Researcher: What is the target, and where does the binder sit?

Modeller: It is the glutamate-rich protein GrpB from Thermotogae, or possibly one domain of it. An 84-residue minibinder lies across a site made of strands, loops and helices. The complexes are modelled, so every binding outcome is a prediction, not a measurement.

Researcher: The target sequence is MRGKPVIVEEYSAAWPRLFKEEAERISSSLNELQKTIEHIGSTAVPGLQAKPVIDIMIGVSSLEQADSCVPSIERTGYLYSPEHEDSMPERRYLERSGSEIYYHVHMVVFGSKFWKEHIFFRNYLRENPEAVQQYAELKKELAEEFRDNREAYTKGKAEFIQEILKRQKD

The starting binder is MDREDFEVFLKILAENSTDPEALRAAEEEARRIYEELGEEATLKELKDGAAAHLPPRDMQRFGLALFRWYYGEDPGSSEYSGFQ

Folding the sequences together gives this model.
Amino acid sequence: MRGKPVIVEEYSAAWPRLFKEEAERISSSLNELQKTIEHIGSTAVPGLQAKPVIDIMIGVSSLEQADSCVPSIERTGYLYSPEHEDSMPERRYLERSGSEIYYHVHMVVFGSKFWKEHIFFRNYLRENPEAVQQYAELKKELAEEFRDNREAYTKGKAEFIQEILKRQKD
Amino acid sequence: MDREDFEVFLKILAENSTDPEALRAAEEEARRIYEELGEEATLKELKDGAAAHLPPRDMQRFGLALFRWYYGEDPGSSEYSGFQ
Repeated sequence: MRGKPVIVEEYSAAWPRLFKEEAERISSSLNELQKTIEHIGSTAVPGLQAKPVIDIMIGVSSLEQADSCVPSIERTGYLYSPEHEDSMPERRYLERSGSEIYYHVHMVVFGSKFWKEHIFFRNYLRENPEAVQQYAELKKELAEEFRDNREAYTKGKAEFIQEILKRQKD
Repeated sequence: MDREDFEVFLKILAENSTDPEALRAAEEEARRIYEELGEEATLKELKDGAAAHLPPRDMQRFGLALFRWYYGEDPGSSEYSGFQ
């Protein structure tokens, strides 16, 4: 089924609160495990328009620990999506449609490449308002230019993301 | 939401419902909202109205399918999904 034209929402001051509430729900389901839970993605960057999804990253000690957490997270209402693990074996992924917003859970090993890159990207945007403006403008330009081409839209965003991630090595 | 999109909404609702009686109630509510609001009806208003009639698992499948259709992209298919 063909998707709609690219749609994003203006930043909502409620997004940090919604993250905190959901992280508490998930953390309560994982009582005996030490883990770090982070708000990542565009909704973690004040002032940045985004699709209305809270990306939650859970740092685990091993993928075996992530696997053991899946049933507990499912009991909070998440659906486990294993079909992408062939292309991304380092991550376990769950999703939930909430009453106010959508949630994505990414379980990865703490300190892994996935972890470091997502934290760096979020922190870079939080600390660099000009980069936030560039990303927001890029998304608008890509949406207009590639209104009917989701693949080109996604590729254009990936290039911007990669340029920022290269700065991490300097 | 224009009429064409509303017909897609109803198709997704039916595809993700396992209980015929709940589906009928959800469809009736969605149609009632659309008759009252027309193209001013938002995805959230229609989703909330319909989902209130669904069993919890159907509600989740429906909501996630709506997200994929309305906002695009399979959310788990790319290493860049968490950057969105």

Each round changes the template, our best binder so far, and contacts are always with target residues. We begin with L64I and G76H. Binder Leu64 rests against target Leu79, Glu95, Arg96 and Ser97, and Gly76 makes a backbone hydrogen bond to Arg91. What happens?

Modeller: The pair is computed to be neutral, so the template stays. Ile64 keeps only Leu79 and Glu95, while His76 trades the hydrogen bond for packing on target His84 and Tyr93. Gains and losses may cancel.

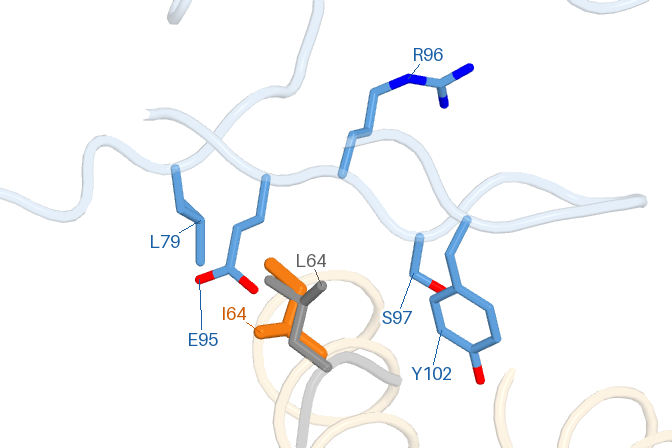
L64I near target Leu79, Glu95, Arg96 and Ser97, with the old side chain gray, the new one orange and target residues blue. Dashes in these pictures mark polar contacts in a single prediction; the text follows the consensus of the predictions, so the two can differ.

Researcher: What about L64W with F67L? Binder Phe67, a helical turn from Leu64, lies against target Val53 and Tyr102.

Modeller: That is computed to be strongly unfavorable, and no reliable pose emerges. Tryptophan may be too bulky, or leucine a poor substitute for the ring.

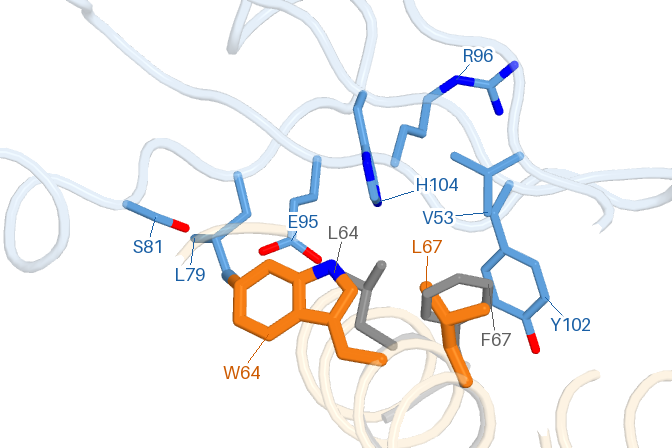
L64W and F67L with target Val53, Leu79, Glu95 and Tyr102.

Researcher: Next are Q60H and L64A, both in helix 4. Binder Gln60 contacts target Leu79, Arg96 and Ser97, hydrogen bonding to the Ser97 backbone.

Modeller: The computed effect is very unfavorable. His60 bonds to the target's Gly77 backbone instead, and Ala64 reaches only Glu95. Both let go of Leu79 and Ser97, which probably loosens the helix against the target.

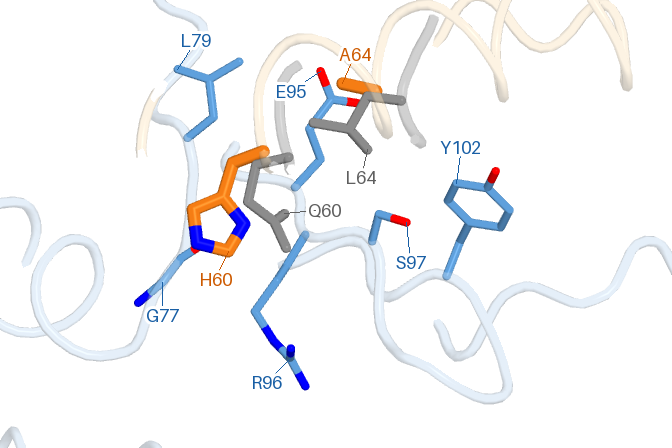
Q60H and L64A with target Gly77, Leu79, Glu95 and Ser97.

Researcher: And Q60D, E73Q, E79V and F83I? In the binder's tail, Glu73 and Glu79 only graze the target. Phe83 nestles among target Glu117, His118, Phe121 and Ile161, its backbone bonding to Ser42.

Modeller: Together they are computed to be unfavorable. Ile83 has no lasting contact, and Asp60, Gln73 and Val79 merely brush the surface. The vacated pocket and the shorter reach at 60 are both plausible causes.

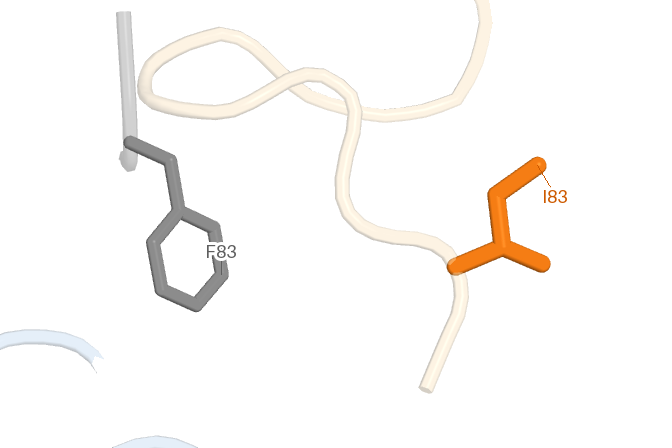
F83I, with the old binder laid onto the new pose and no target residue close enough to draw.

Researcher: How do F67L and Y70D fare? Binder Phe67 covers target Val53 and Tyr102, and Tyr70 leans on Lys4 and Ile7.

Modeller: They are computed to be strongly unfavorable, without a trustworthy pose. Removing both rings may strip too much nonpolar surface from helix 4.

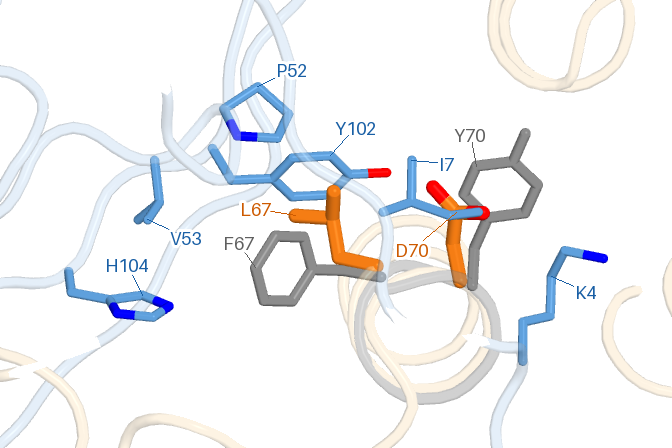
F67L and Y70D laid onto the earlier design's pose, with target Lys4, Ile7, Val53 and Tyr102.

Researcher: Now K44V and Q84D. Binder Lys44, in helix 3, hydrogen bonds to the target's Ser99 backbone, and the terminal Gln84 bonds through its backbone to Ser42.

Modeller: This pair is computed to be favorable and becomes the template. Asp84 keeps the backbone link, hydrogen bonds to target Ser42 and Tyr135, and forms salt bridges with Lys139 and Lys157. A carboxylate between lysines is a likely benefit. However, Val44 now packs on Glu100 and binder Lys47 gains bonds to Ser99 and Tyr102, so neither change can claim the credit.

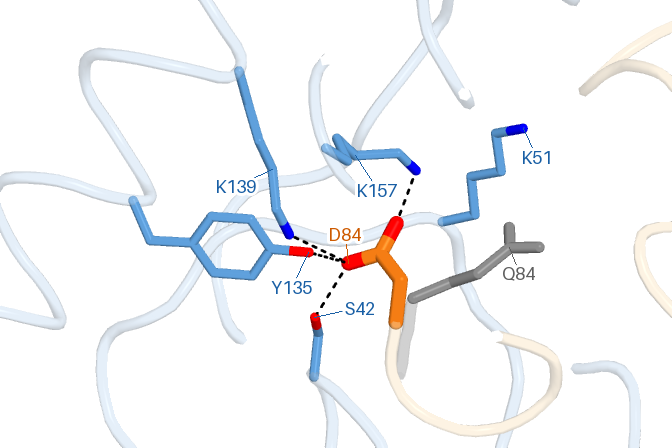
Q84D with target Ser42, Tyr135, Lys139 and Lys157.

Researcher: What of Y70L and F83Y? Binder Tyr70 meets target Lys4 and Ile7, and the Phe83 pocket now includes Leu165.

Modeller: The computed result is about level, and neither is kept. Leu70 makes only glancing contact, while Tyr83 stays in the pocket and hydrogen bonds to target His118. The pocket seems to accept either ring.

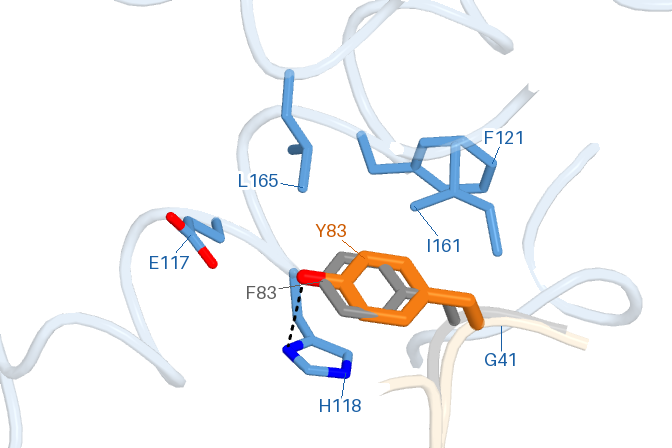
F83Y with target His118, Phe121, Ile161 and Leu165.

Researcher: Then come E4N, R57Q, W69I and D84E. Binder Glu4 has no steady partner, Arg57 skims target Leu79, Trp69 rests on Lys4, and Asp84 bridges Lys139 and Lys157.

Modeller: The set is computed to be unfavorable. Glu84 retains only the backbone bonds to target Ser42, and Ile69 leaves Lys4. Glutamate has the same charge as aspartate, but its extra carbon may misplace it, though the loss of Trp69 could matter too.

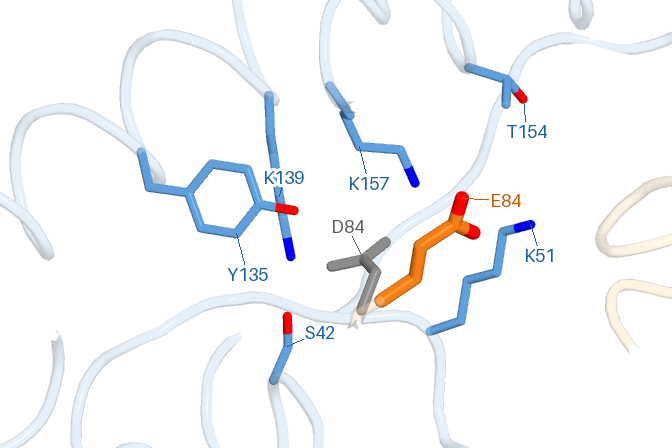
D84E with target Ser42, Tyr135, Lys139 and Lys157.

Researcher: What about V8H and F83Y? Binder Val8, in helix 1, makes no regular contact, and Phe83 fills its pocket.

Modeller: They are computed to make little difference, and the template stands. His8 also stays clear of the target. Tyr83 packs much as before but without the His118 bond, suggesting that the ring matters more than the hydroxyl.

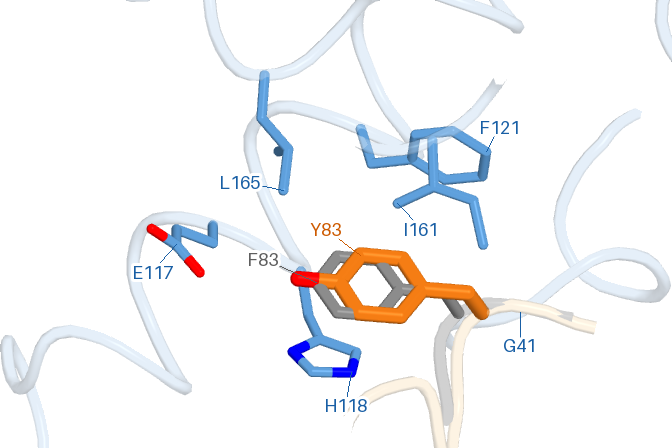
F83Y with target Glu117, His118, Phe121 and Ile161.

Researcher: Consider D5E, K47A, F67L and Y70P. Binder Asp5 pairs with target Lys4, Lys47 bonds to Ser97, Gly98, Ser99 and Tyr102, and the rings at 67 and 70 cover Val53, Tyr102, Lys4 and Ile7.

Modeller: This round is computed to be highly unfavorable, and the binder's placement is uncertain. Alanine cannot make the lysine's side-chain bonds, and proline may distort helix 4, but the causes cannot be separated.

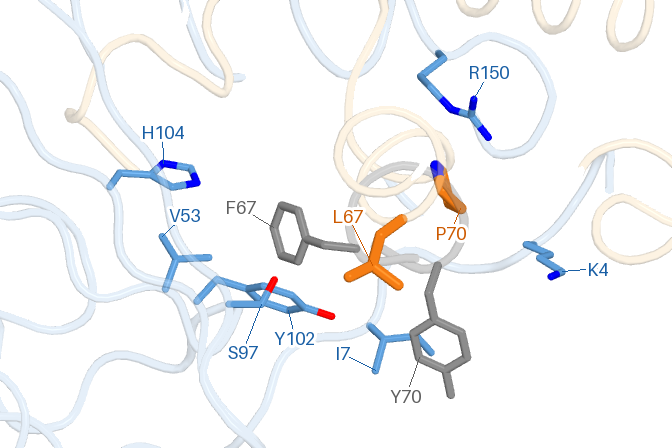
F67L and Y70P with target Lys4, Ile7, Val53 and Tyr102.

Researcher: And V44T, D48T, F67P and Y80F? Binder Val44 touches target Glu100, Asp48 bonds to Ser99, and Phe67 meets Val53 and Tyr102. Tyr80 lies on Ala158, Ile161 and Gln162, hydrogen bonding to the last.

Modeller: The combination is computed to be very unfavorable. Phe80 moves into the pocket that held Phe83, which now lies on target Gly41 and Ser42. Pro67 loses Val53, Thr44 hardly touches, and Thr48 bonds to the Ser99 backbone. The rearranged tail or the proline in the helix could be responsible.

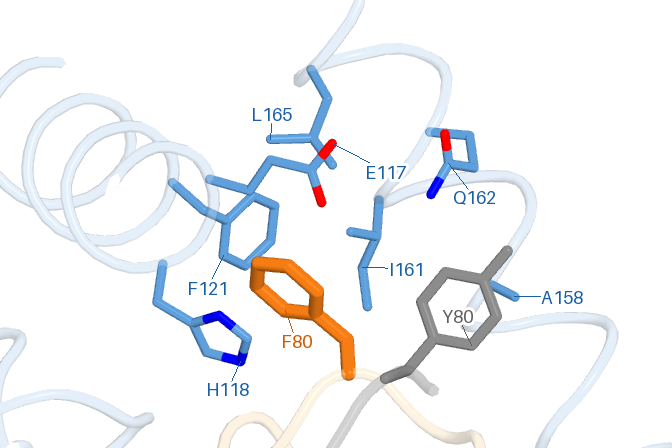
Y80F with target His118, Phe121, Ala158, Ile161 and Gln162.

Researcher: How about L64K and D74Q? Binder Leu64 covers target Leu79 and Glu95 through Ser97, while Asp74, in the tail, has no stable contact.

Modeller: Their computed effect is unfavorable. Lys64 gains a salt bridge with target Glu95 and a bond to Ser81, but gives up Arg96 and Ser97. Gln74 only grazes the target, and binder Lys47 loses its bonds to Ser97 and Ser99. The new charge pair apparently cannot make up for those losses.

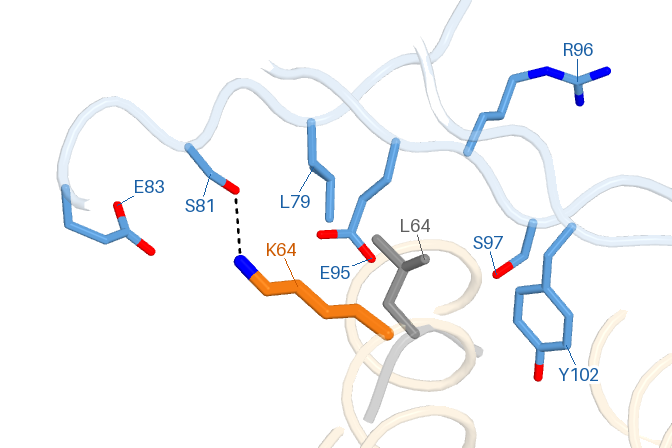
L64K with target Leu79, Ser81, Glu95, Arg96 and Ser97.

Researcher: Next are K47S, R61S, L64I and F67L. Binder Lys47 holds the target's Ser97 to Ser99 stretch, Arg61 brushes Leu79, and Leu64 and Phe67 pack on the strands.

Modeller: These are computed to be strongly unfavorable. Ser47 loses contact, Ser61 still only brushes Leu79, and Ile64 again drops Arg96 and Ser97. Leu67 does reach Val53 and Tyr102, yet every variant with F67L has fared badly. I suspect the missing lysine and ring, though neither is tested alone.

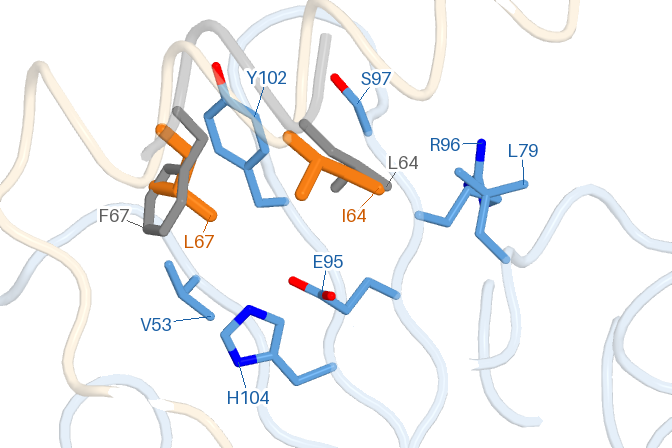
L64I and F67L with target Val53, Leu79, Glu95 and Tyr102.

Researcher: What follows from L64M, Y71R, S78A and E79G? Binder Leu64 has its usual partners. Tyr71, in helix 4, packs on target Ile7, Lys51 and Pro52 and hydrogen bonds to Glu9 and Lys51. Ser78 and Glu79 skim Met88.

Modeller: A large unfavorable shift is computed. Arg71 forms a salt bridge with target Glu9 but packs only on Pro52, and Met64 swaps Leu79 for Tyr102. Ala78 and Gly79 make little contact. Lost ring packing may outweigh the bridge, and glycine may slacken the tail.

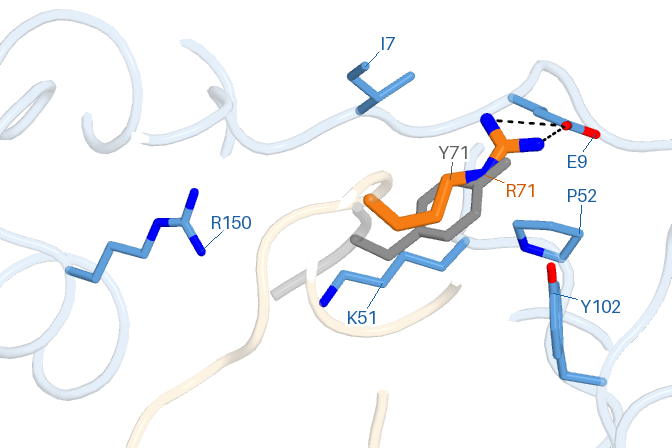
Y71R with target Ile7, Glu9, Lys51 and Pro52.

Researcher: Now Y70W, E73D, P75S and E79P. Binder Tyr70 sits on target Lys4 and Ile7, Glu73 grazes Arg150, Pro75 has no steady partner, and Glu79 grazes Met88.

Modeller: This set is computed to be favorable, and all four changes enter the template. Trp70 keeps the same partners with a larger ring, and Asp73 forms a salt bridge with target Lys51. Ser75 and Pro79 touch only lightly, though proline may stiffen the tail. Any of these could contribute.

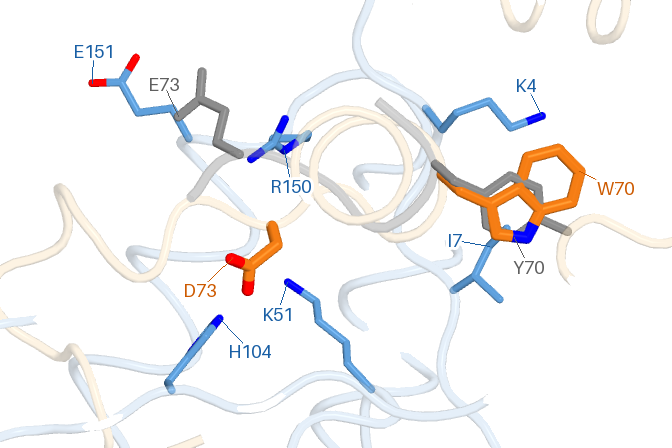
Y70W and E73D with target Lys4, Ile7, Lys51 and Arg150.

Researcher: What about R61V, Y71M, S78G and F83L? Binder Arg61 now packs on target Leu79, and Tyr71 on Ile7, Glu9, Lys51 and Pro52. Ser78 skims Met88 and Thr154, and Phe83 occupies its pocket.

Modeller: They are computed to be very unfavorable. Val61 keeps Leu79 and Gly78 still skims Met88, but Met71 loses Ile7 and Glu9, and Leu83 loses Glu117 and Leu165. Aliphatic side chains seem to fill these sites less well than rings.

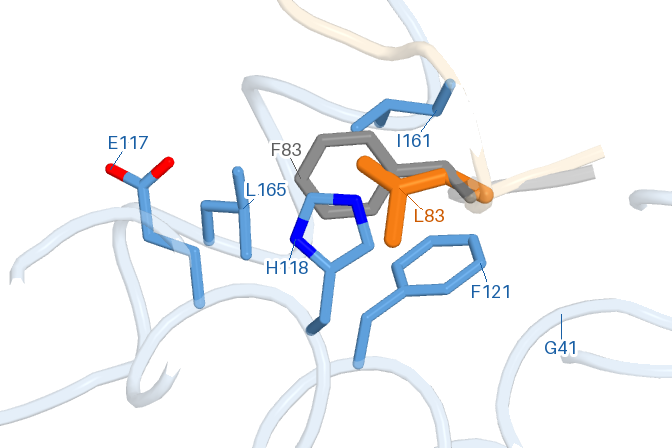
F83L with target Glu117, His118, Phe121, Ile161 and Leu165.

Researcher: And L64H, D73L, S78A and F83Y? Binder Leu64 spans target Leu79 to Ser97, Asp73 bridges Lys51, Ser78 touches lightly, and Phe83 is in the pocket.

Modeller: The computed outcome is strongly unfavorable. His64 bonds to target Glu95 but abandons Leu79, Arg96 and Ser97. Leu73 packs on Lys51 and Val53 without the salt bridge, and Ala78 remains peripheral. Tyr83 stays in the pocket and was tolerated earlier, so positions 64 and 73 are likelier causes.

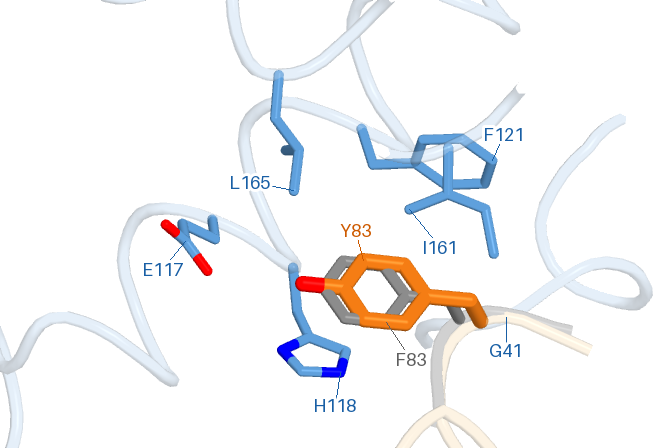
F83Y with target His118, Phe121, Ile161 and Leu165.

Researcher: Which design is best overall?

Modeller: The one carrying K44V, Y70W, E73D, P75S, E79P and Q84D. It is computed to be far more favorable than the start, with a confidently predicted interface.

Its sequence is MDREDFEVFLKILAENSTDPEALRAAEEEARRIYEELGEEATLVELKDGAAAHLPPRDMQRFGLALFRWWYGDDSGSSPYSGFD

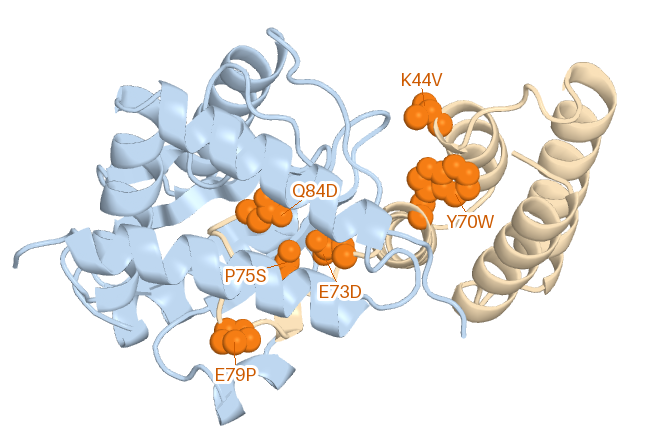
The whole final complex, with the target pale blue, the binder pale orange and side chains that differ from the start as orange spheres.

Researcher: What does this target want from a binder?

Modeller: The predictions favor a helix with plenty of nonpolar surface and a tail anchored at its tip, although changes always came in groups, so individual roles are inferred. On the binder's helix 4, they favor Gln60 and Leu64 against target Leu79 and the strand around Arg96, Phe67 on Val53 and Tyr102, and aromatic rings at 70 and 71 by Lys4, Ile7 and Pro52. Binder Lys47 supplies hydrogen bonds around target Ser97 to Ser99.

In the tail, they favor Tyr80 on target Ile161 and Gln162, phenylalanine or tyrosine at 83 by His118 and Phe121, and short acidic side chains: Asp73 for target Lys51, and Asp84 for Lys139 and Lys157. They argue against proline in helix 4, losing the rings at 67, 71 or 83, lengthening Asp84, and trading broad packing at 64 or 71 for a charge pair.